Interviewer: The target is Major exported protein from Alphaproteobacteria: MAVSVFMKLDGIEGESTDEKHKNEIKLNSCSFSAHNSSAYNNSSKTVSKGQAMMADIAFTKEADKTSVALFKACASGKVIPKAKISFQTNVGDDKKIDFLVYELDNVVVNNYNFSAAHDADESGSLTYAKIRQVYDQRDEKGTSTGKVEGFFDVLLNKAG

The starting nanobody, numbered sequentially along its chain, is: AVQLQASGGGFVQPGGSLRLSCAASGFTVSEYIVGWFRQAPGKEREFVSAILGAGGTTVYADSVKGRFTISRDNSKNTVYLQMNSLRAEDTATYYCARLRLSGHNDLGGPFSNPVWGQGTQVTVSS

In silico complex, binder last:
């Protein structure tokens, strides 16, 4: 399954010409993880409430017109009101759909790296105050069979 | 230069109210995270409240929820903390700070890299 990844950052326009993701930032890769440090107590037969830890979203991309804006955002710590990361695949001939979307509130670019050798490559990371995931389940014909969604609010330490 | 100036502290009886002000220069308060912290004598500085970004998302420590309200006036580049139903345990020096959102709990929440303003004293006693 070939996956295209697009990142939309409020106030920062990229170079994508994709029909659904015009002016978004095309990513080469994107990763996310979460961890909970809950522990089971054998003496009391209880589970201690752990603290959820949301890793930054890490991304890689080729340099484009957003490079200066991303550098400035990282250096300043300026809050980007909203961001969206969309994962797109082909379903059947000539049809593209977004099967997974991350929606982010109050985003900060916490890392920015640029490397120019024979290619001009960039990497970075986003931290966020809230993340929402929407997975759109599709059959072989590309027809939605339902959506599954959830969120984590980092400021409230609350899931739903 | 980034500067924050807290003011509005004073003496108040239990159940009373005060409004603190944090006037900022060198940055636009609506584009960053500005928060309030407090420090009682002999204790660690603790998080009180923050307001984030253009949307103005707010967050409060559990100890002040329902009693304190953070707000801002973008035309004055100023952040406020309205403190109602004050208690003796609210007695502290209050500091405002510009913060960065991070993935680690450096300040009792997901905030780091504070730029501190000068503190203002709040004393709640009968």
């Amino acid at each position: 399954m070939a996956v295209s990844v697009f990142m939309k950052l409020d106030g920062i326009e990229g170079e994508s010409t994709d029909e659904k993701h015009k002016n978004e930032i095309k990513l080469n890769s994107c990763s996310f993880s979460a961890h909970n440090s809950s522990a089971y107590n054998n003496s009391s037969k209880t589970v201690s409430k752990g603290q959820a830890m949301m890793a930054d979203i890490a991304f890689t991309k080729e340099a484009d017109k957003t490079s200066v804006a991303l550098f400035k955002a990282c250096a300043s710590g300026k809050v980007i009101p909203k961001a969206k990361i969309s994962f797109q695949t082909n379903v059947g001939d000539d049809k593209k759909i977004d099967f997974l979307v991350y929606e982010l509130d109050n985003v900060v670019v916490n890392n920015y790296n640029f490397s120019a050798a024979h290619d001009a490559d960039e990497s970075g990371s986003l931290t966020y105050a809230k993340i929402r995931q929407v997975y759109d389940q599709r059959d072989e014909k590309g027809t939605s069979t339902g959506k599954v969604e959830g969120f984590f609010d980092v400021l409230l330490n609350k899931a739903g | 230069a980034v500067q924050l100036q807290a003011s509005g502290g004073g003496f108040v009886q239990p159940g009373g109210s005060l409004r603190l002000s944090c006037a900022a220069s060198g940055f636009t308060v609506s584009e960053y995270i500005v928060g309030w912290f407090r420090q009682a004598p002999g204790k660690e500085r603790e998080f009180v409240s923050a307001i984030l970004g253009a949307g103005g998302t707010t967050v409060y420590a559990d100890s002040v929820k329902g009693r304190f309200t953070i707000s801002r006036d973008n035309s004055k580049n100023t952040v406020y903390l309205q403190m109602n139903s004050l208690r003796a345990e609210d007695t502290a020096t209050y500091y405002c700070a510009r913060l960065r959102l991070s993935g680690h709990n450096d300040l009792g929440g997901p905030f780091s890299n504070p730029v501190w303003g000068q503190g203002t004293q709040v004393t709640v006693s009968s």

Designer: Every structure and outcome here is a computational prediction, and none is a measurement.

Interviewer: The first step is R100Q, in the binder's CDR3. Is it worth synthesizing if I want tighter binding?

Designer: No, it is predicted to bind far worse. R100 hydrogen-bonds to the backbone of target C74 and V109, bonds to target N110 and rests against target V108. With glutamine, no reliable binding arrangement emerges. It is shorter and uncharged, so it probably cannot span the same partners. The starting design remains the template, meaning the best design so far, on which each mutation is made.

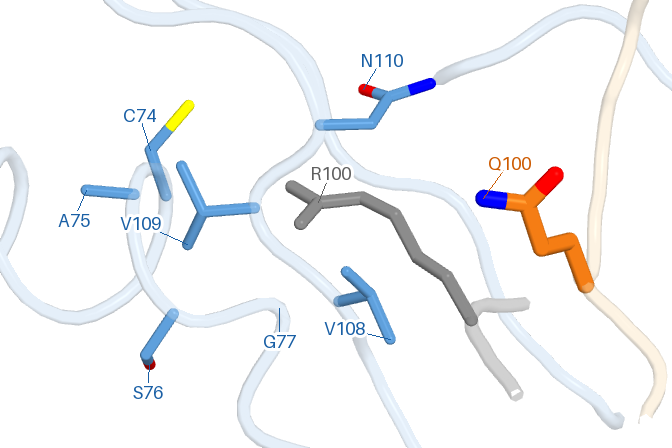
R100Q near target C74, V108, V109 and N110, with the old side chain gray, the new one orange and target residues blue. In every panel, a dashed line is a polar contact in that particular model; only those that persist from model to model count as bonds in the text.

Interviewer: Where does R98Y stand relative to the template?

Designer: Far behind it in predicted binding. Binder R98, also in CDR3, only grazes target S76, yet the tyrosine variant cannot be placed on the target with confidence. So light a contact does not explain so large a loss.

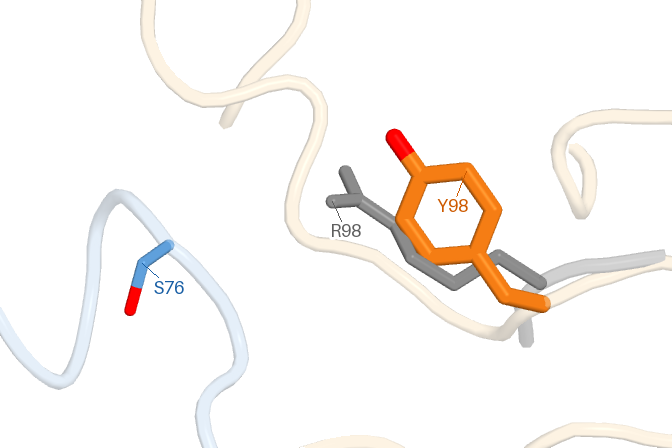
R98Y laid onto the earlier design's pose, beside target S76.

Interviewer: How do you rate R98N?

Designer: Most likely very harmful to binding, and again the modelled complex is uncertain. Both a large aromatic and a small polar residue fail to replace this arginine. It may support the shape of CDR3, though that is only an inference.

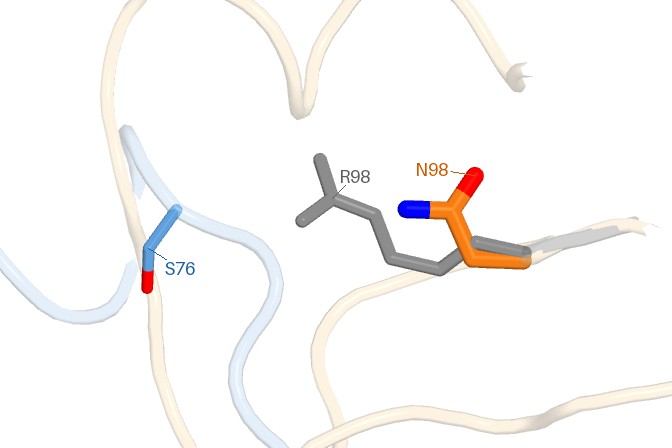
R98N superimposed on the earlier design's pose, with target S76.

Interviewer: What is the verdict on L101G?

Designer: Strongly detrimental, by prediction. Binder L101 lies against target V108, T127, Y128 and A129, while its backbone hydrogen-bonds to target N110. The glycine variant has no dependable pose. Removing the side chain presumably leaves that patch uncovered and makes the loop more flexible.

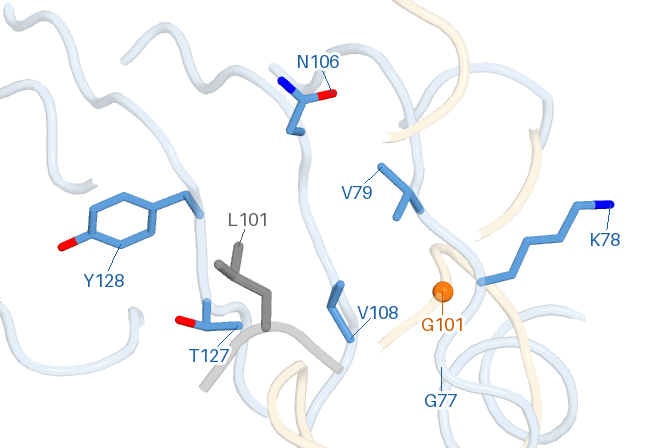
L101G laid onto the earlier design's pose, near target V108, T127 and Y128.

Interviewer: Would L101I compromise the binder's hold?

Designer: Yes, the predicted hold is far weaker, with no convincing fit to the target. Isoleucine is just as hydrophobic as leucine, but it branches next to the backbone. That suggests the patch around target T127 and A129 needs a particular shape as well as a nonpolar partner.

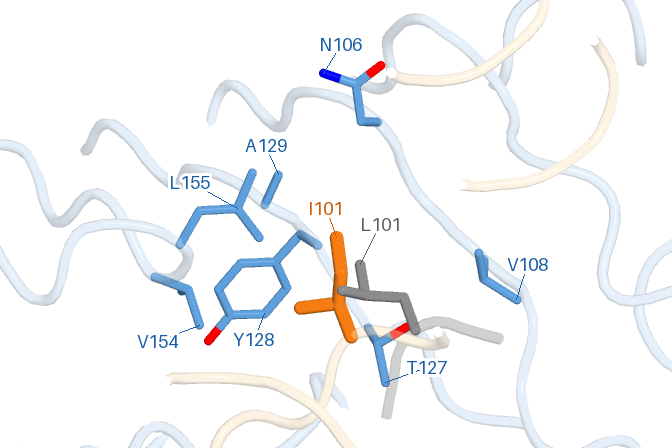
L101I among target V108, T127, Y128 and A129.

Interviewer: How should A54P, in CDR2, rank against the template?

Designer: Far above it in computed binding. Alanine just brushes target P81, whereas proline settles against both V79 and P81 of the target. Its larger nonpolar surface plausibly covers this hydrophobic spot better. Elsewhere, binder H104 gains contact with target M53, while binder R100 and L101 lose their packing on target V108. A54P enters the template.

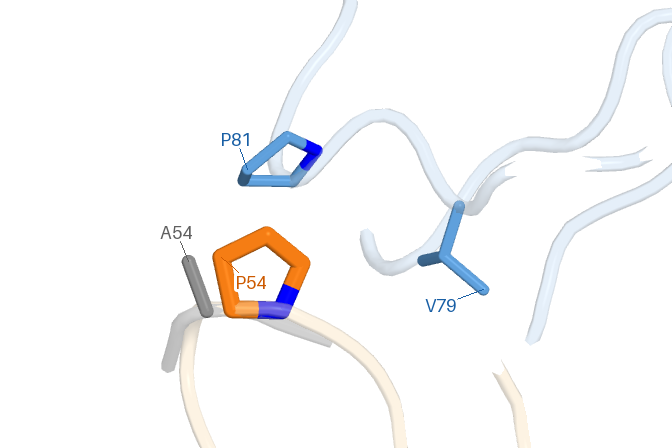
A54P beside target V79 and P81.

Interviewer: Is P110M, in CDR3, worth making for tighter binding?

Designer: Likely yes, since predicted binding improves. In the current template, binder P110 touches target V154 and L155, and methionine keeps only L155. The gains appear elsewhere in the loop: binder R100 regains target V108, the backbone of binder L101 bonds to target N110, and binder N105 bonds to the backbone of target A52. Replacing a rigid proline may let CDR3 seat better. P110M is carried forward with A54P.

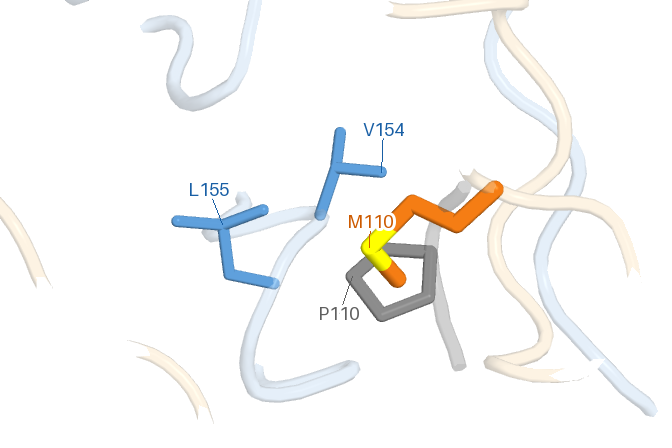
P110M next to target V154 and L155.

Interviewer: Where does R100S stand against this template?

Designer: Behind it, the prediction says. Serine makes only a glancing contact with target V108 and loses arginine's hydrogen bonds to target C74, V109 and N110. The neighbouring backbone bond from binder L101 to target N110 goes too. Serine can form hydrogen bonds, but is probably too short to reach these partners.

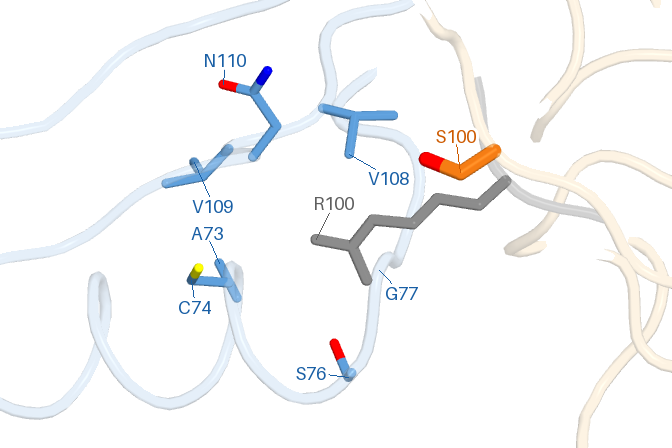
R100S with target C74, V108, V109 and N110.

Interviewer: How would you rate L52Y, in CDR2?

Designer: Very harmful to predicted binding. Binder L52 sits against target N106 and L155. Tyrosine keeps both and also reaches target A129, and binder N105 picks up target M53. However, binder P54 loses target V79, and hydrogen bonds disappear between binder T57 and target N106 and between binder N105 and target N157. The bulky ring seems to make room for itself at its neighbours' expense.

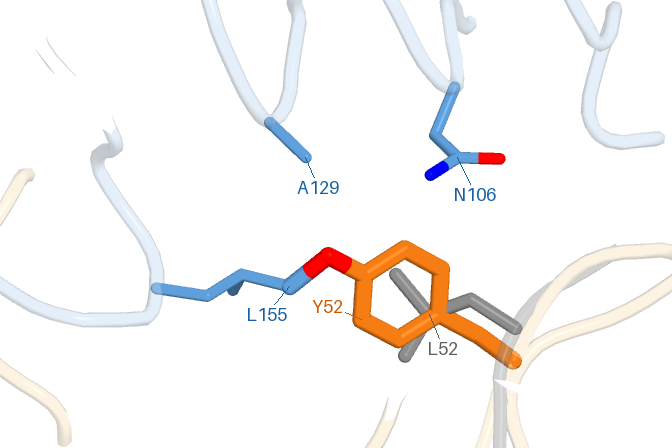
L52Y beside target N106, A129 and L155.

Interviewer: And the verdict on R100K?

Designer: Predicted to be severely detrimental. Lysine keeps the positive charge but makes no lasting contact with the target. Binder L101 also loses its bond to target N110 and its packing on target T127, although binder Y32 gains a bond to the backbone of target S76. Charge alone appears insufficient. Arginine's flat guanidinium group can donate hydrogen bonds over a wider span than lysine's single amine.

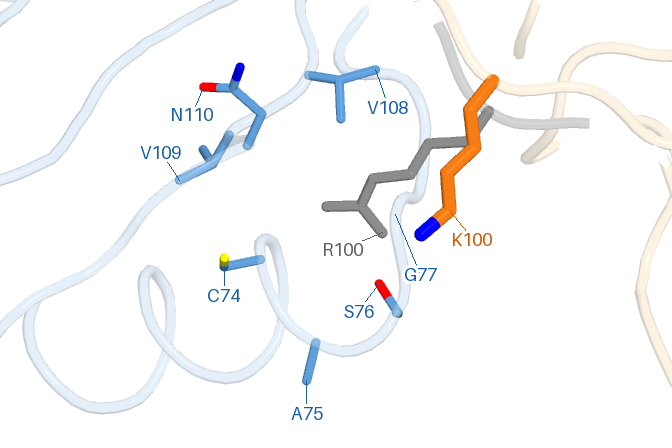
R100K near target C74, S76, V109 and N110.

Interviewer: Is L52Q likely to loosen the hold on the target?

Designer: Yes, it is expected to loosen it greatly. Leucine's packing against target N106 and L155 gives way to a complex too uncertain to read. Glutamine is similar in size, but its polar amide is probably a poor partner for target L155. Together with L52Y, this suggests that both size and nonpolar character matter here.

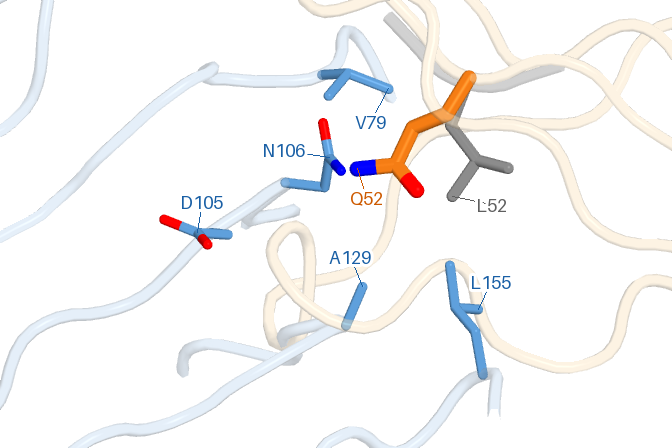
L52Q laid onto the earlier design's pose, near target N106, A129 and L155.

Interviewer: How does E31L, in CDR1, rank?

Designer: Far below the template in modelled binding. Binder E31 lies along target K78 and forms a salt bridge with it. Leucine preserves that packing and the backbone-to-backbone hydrogen bond with target V79, but it cannot pair with a charge. The missing salt bridge is the likeliest cause, though the bond from binder L101 to target N110 is lost as well.

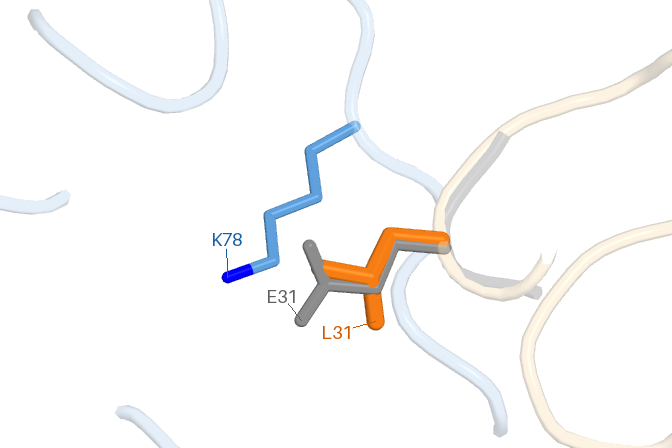
E31L alongside target K78.

Interviewer: Would R100Y be worth synthesizing?

Designer: No, its predicted binding is much worse, and it finds no trustworthy position on the target. Tyrosine is long, but a stiff ring with one hydroxyl is unlikely to reproduce arginine's bonds to target C74, V109 and N110. As with glutamine, serine and lysine, arginine's combination of reach and hydrogen-bond donors is missing.

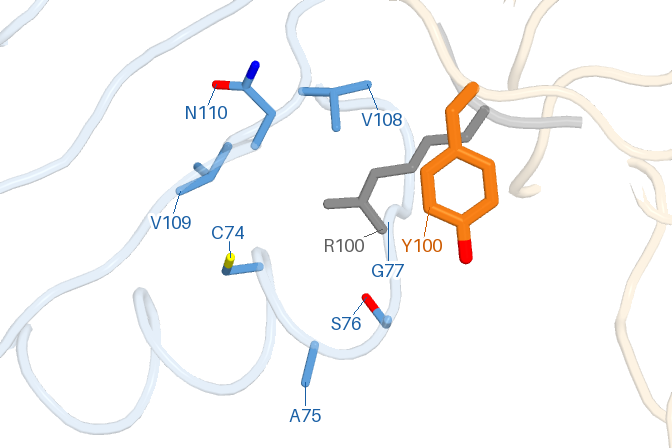
R100Y among target C74, V108, V109 and N110.

Interviewer: Where does L101F fall relative to the template?

Designer: It is computed to fall far behind. Phenylalanine keeps target T127 and A129 and adds target V108, but gives up target Y128 and the backbone bond to target N110. Next door, binder R100 loses target V108 and N110 while gaining target G77. Binder N105 trades its bond to target N157 for contact with target V154. The ring probably displaces the loop, which again points to a site that suits leucine's shape.

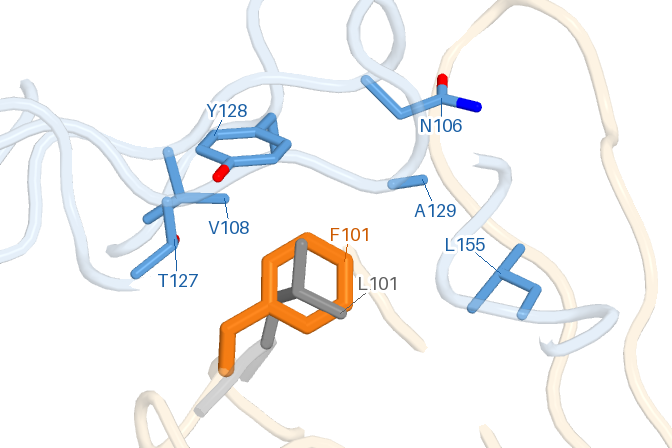
L101F with target V108, T127, Y128 and A129.

Interviewer: How do you rate G55L, in CDR2?

Designer: Beneficial, according to the prediction. Glycine has no consistent contact with the target, whereas leucine reaches target P81, K82 and D105. It likely helps by covering unused surface, since even charged residues offer carbon atoms to pack against. G55L joins A54P and P110M in the template.

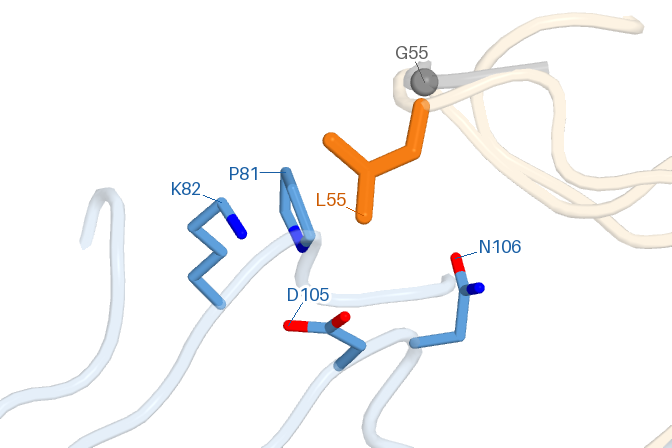
G55L near target P81, K82 and D105.

Interviewer: What is your verdict on G53L?

Designer: Heavily detrimental to expected binding. Binder G53 only skims target V79, and with leucine there is no well-defined complex. There may be no room for a side chain, or the loop may need a backbone conformation that glycine adopts easily. The contacts cannot distinguish these explanations.

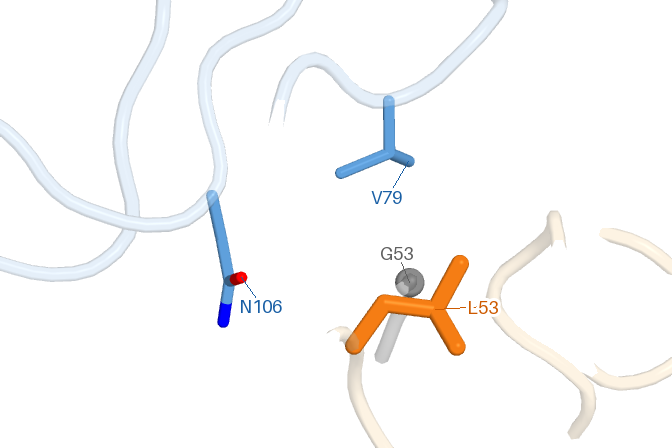
G53L beside target V79 and N106.

Interviewer: Would P54L compromise the hold?

Designer: Unlikely, as the predicted hold stays about the same. Leucine retains target P81 and lets go of target V79. So, at least in this template, neither proline's rigidity nor its V79 contact seems essential. What proline and leucine share is more nonpolar surface against P81 than alanine offers. The template keeps P54.

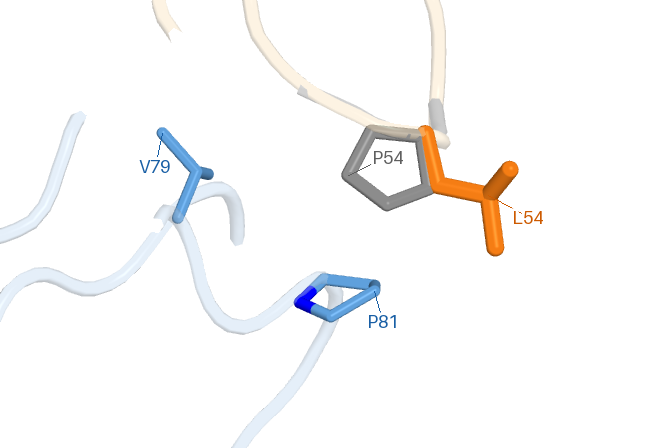
P54L with target V79 and P81.

Interviewer: How should L55I be ranked?

Designer: About level with the template in predicted binding. Isoleucine still meets target P81 and K82 but no longer target D105, and binder N105 loses a hydrogen bond to target Q51. This site appears more tolerant of branching than binder position 101. The template keeps L55.

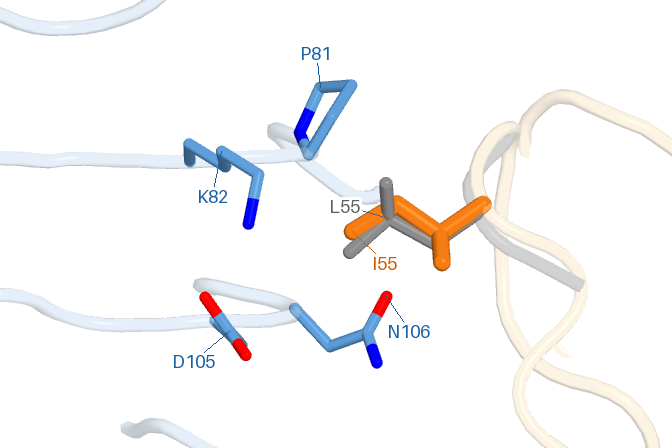
L55I near target P81, K82 and D105.

Interviewer: Which design comes out best overall?

Designer: The one carrying A54P, G55L and P110M. It is predicted to bind far better than the start, with a confidently modelled interface. Its sequence is: AVQLQASGGGFVQPGGSLRLSCAASGFTVSEYIVGWFRQAPGKEREFVSAILGPLGTTVYADSVKGRFTISRDNSKNTVYLQMNSLRAEDTATYYCARLRLSGHNDLGGMFSNPVWGQGTQVTVSS

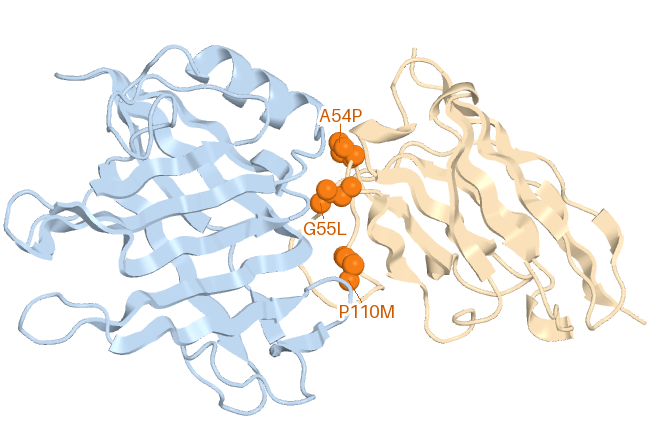
The whole final complex, with the target pale blue, the binder pale orange and the side chains from A54P, G55L and P110M as orange spheres.

Interviewer: So what does this target want from a binder?

Designer: In CDR3, the predictions favor arginine at 100, hydrogen-bonding to target N110 and the backbone of target C74 and V109. Beside it they favor leucine at 101, fitted against target T127, Y128 and A129. They also prefer keeping R98, despite its slight contact, and methionine over proline at binder position 110, which touches target V154 and L155 in the final design.

In CDR1, they favor glutamate at 31, paired with target K78. In CDR2, they favor leucine at 52 against target L155, glycine at 53, and medium-sized nonpolar residues around target P81: proline or leucine at 54, and leucine or isoleucine at 55. Binder Y32, I33, T57, V59 and N105 also contact the target, but no step tests them.

The changes to avoid, on these predictions, are aromatic rings at binder positions 52 and 101, a polar residue at 52, bulk at 53 and loss of the negative charge at 31. Even conservative swaps such as R100K and L101I are costly. The predictions favor leaving those closely fitted residues intact and adding nonpolar contact around them.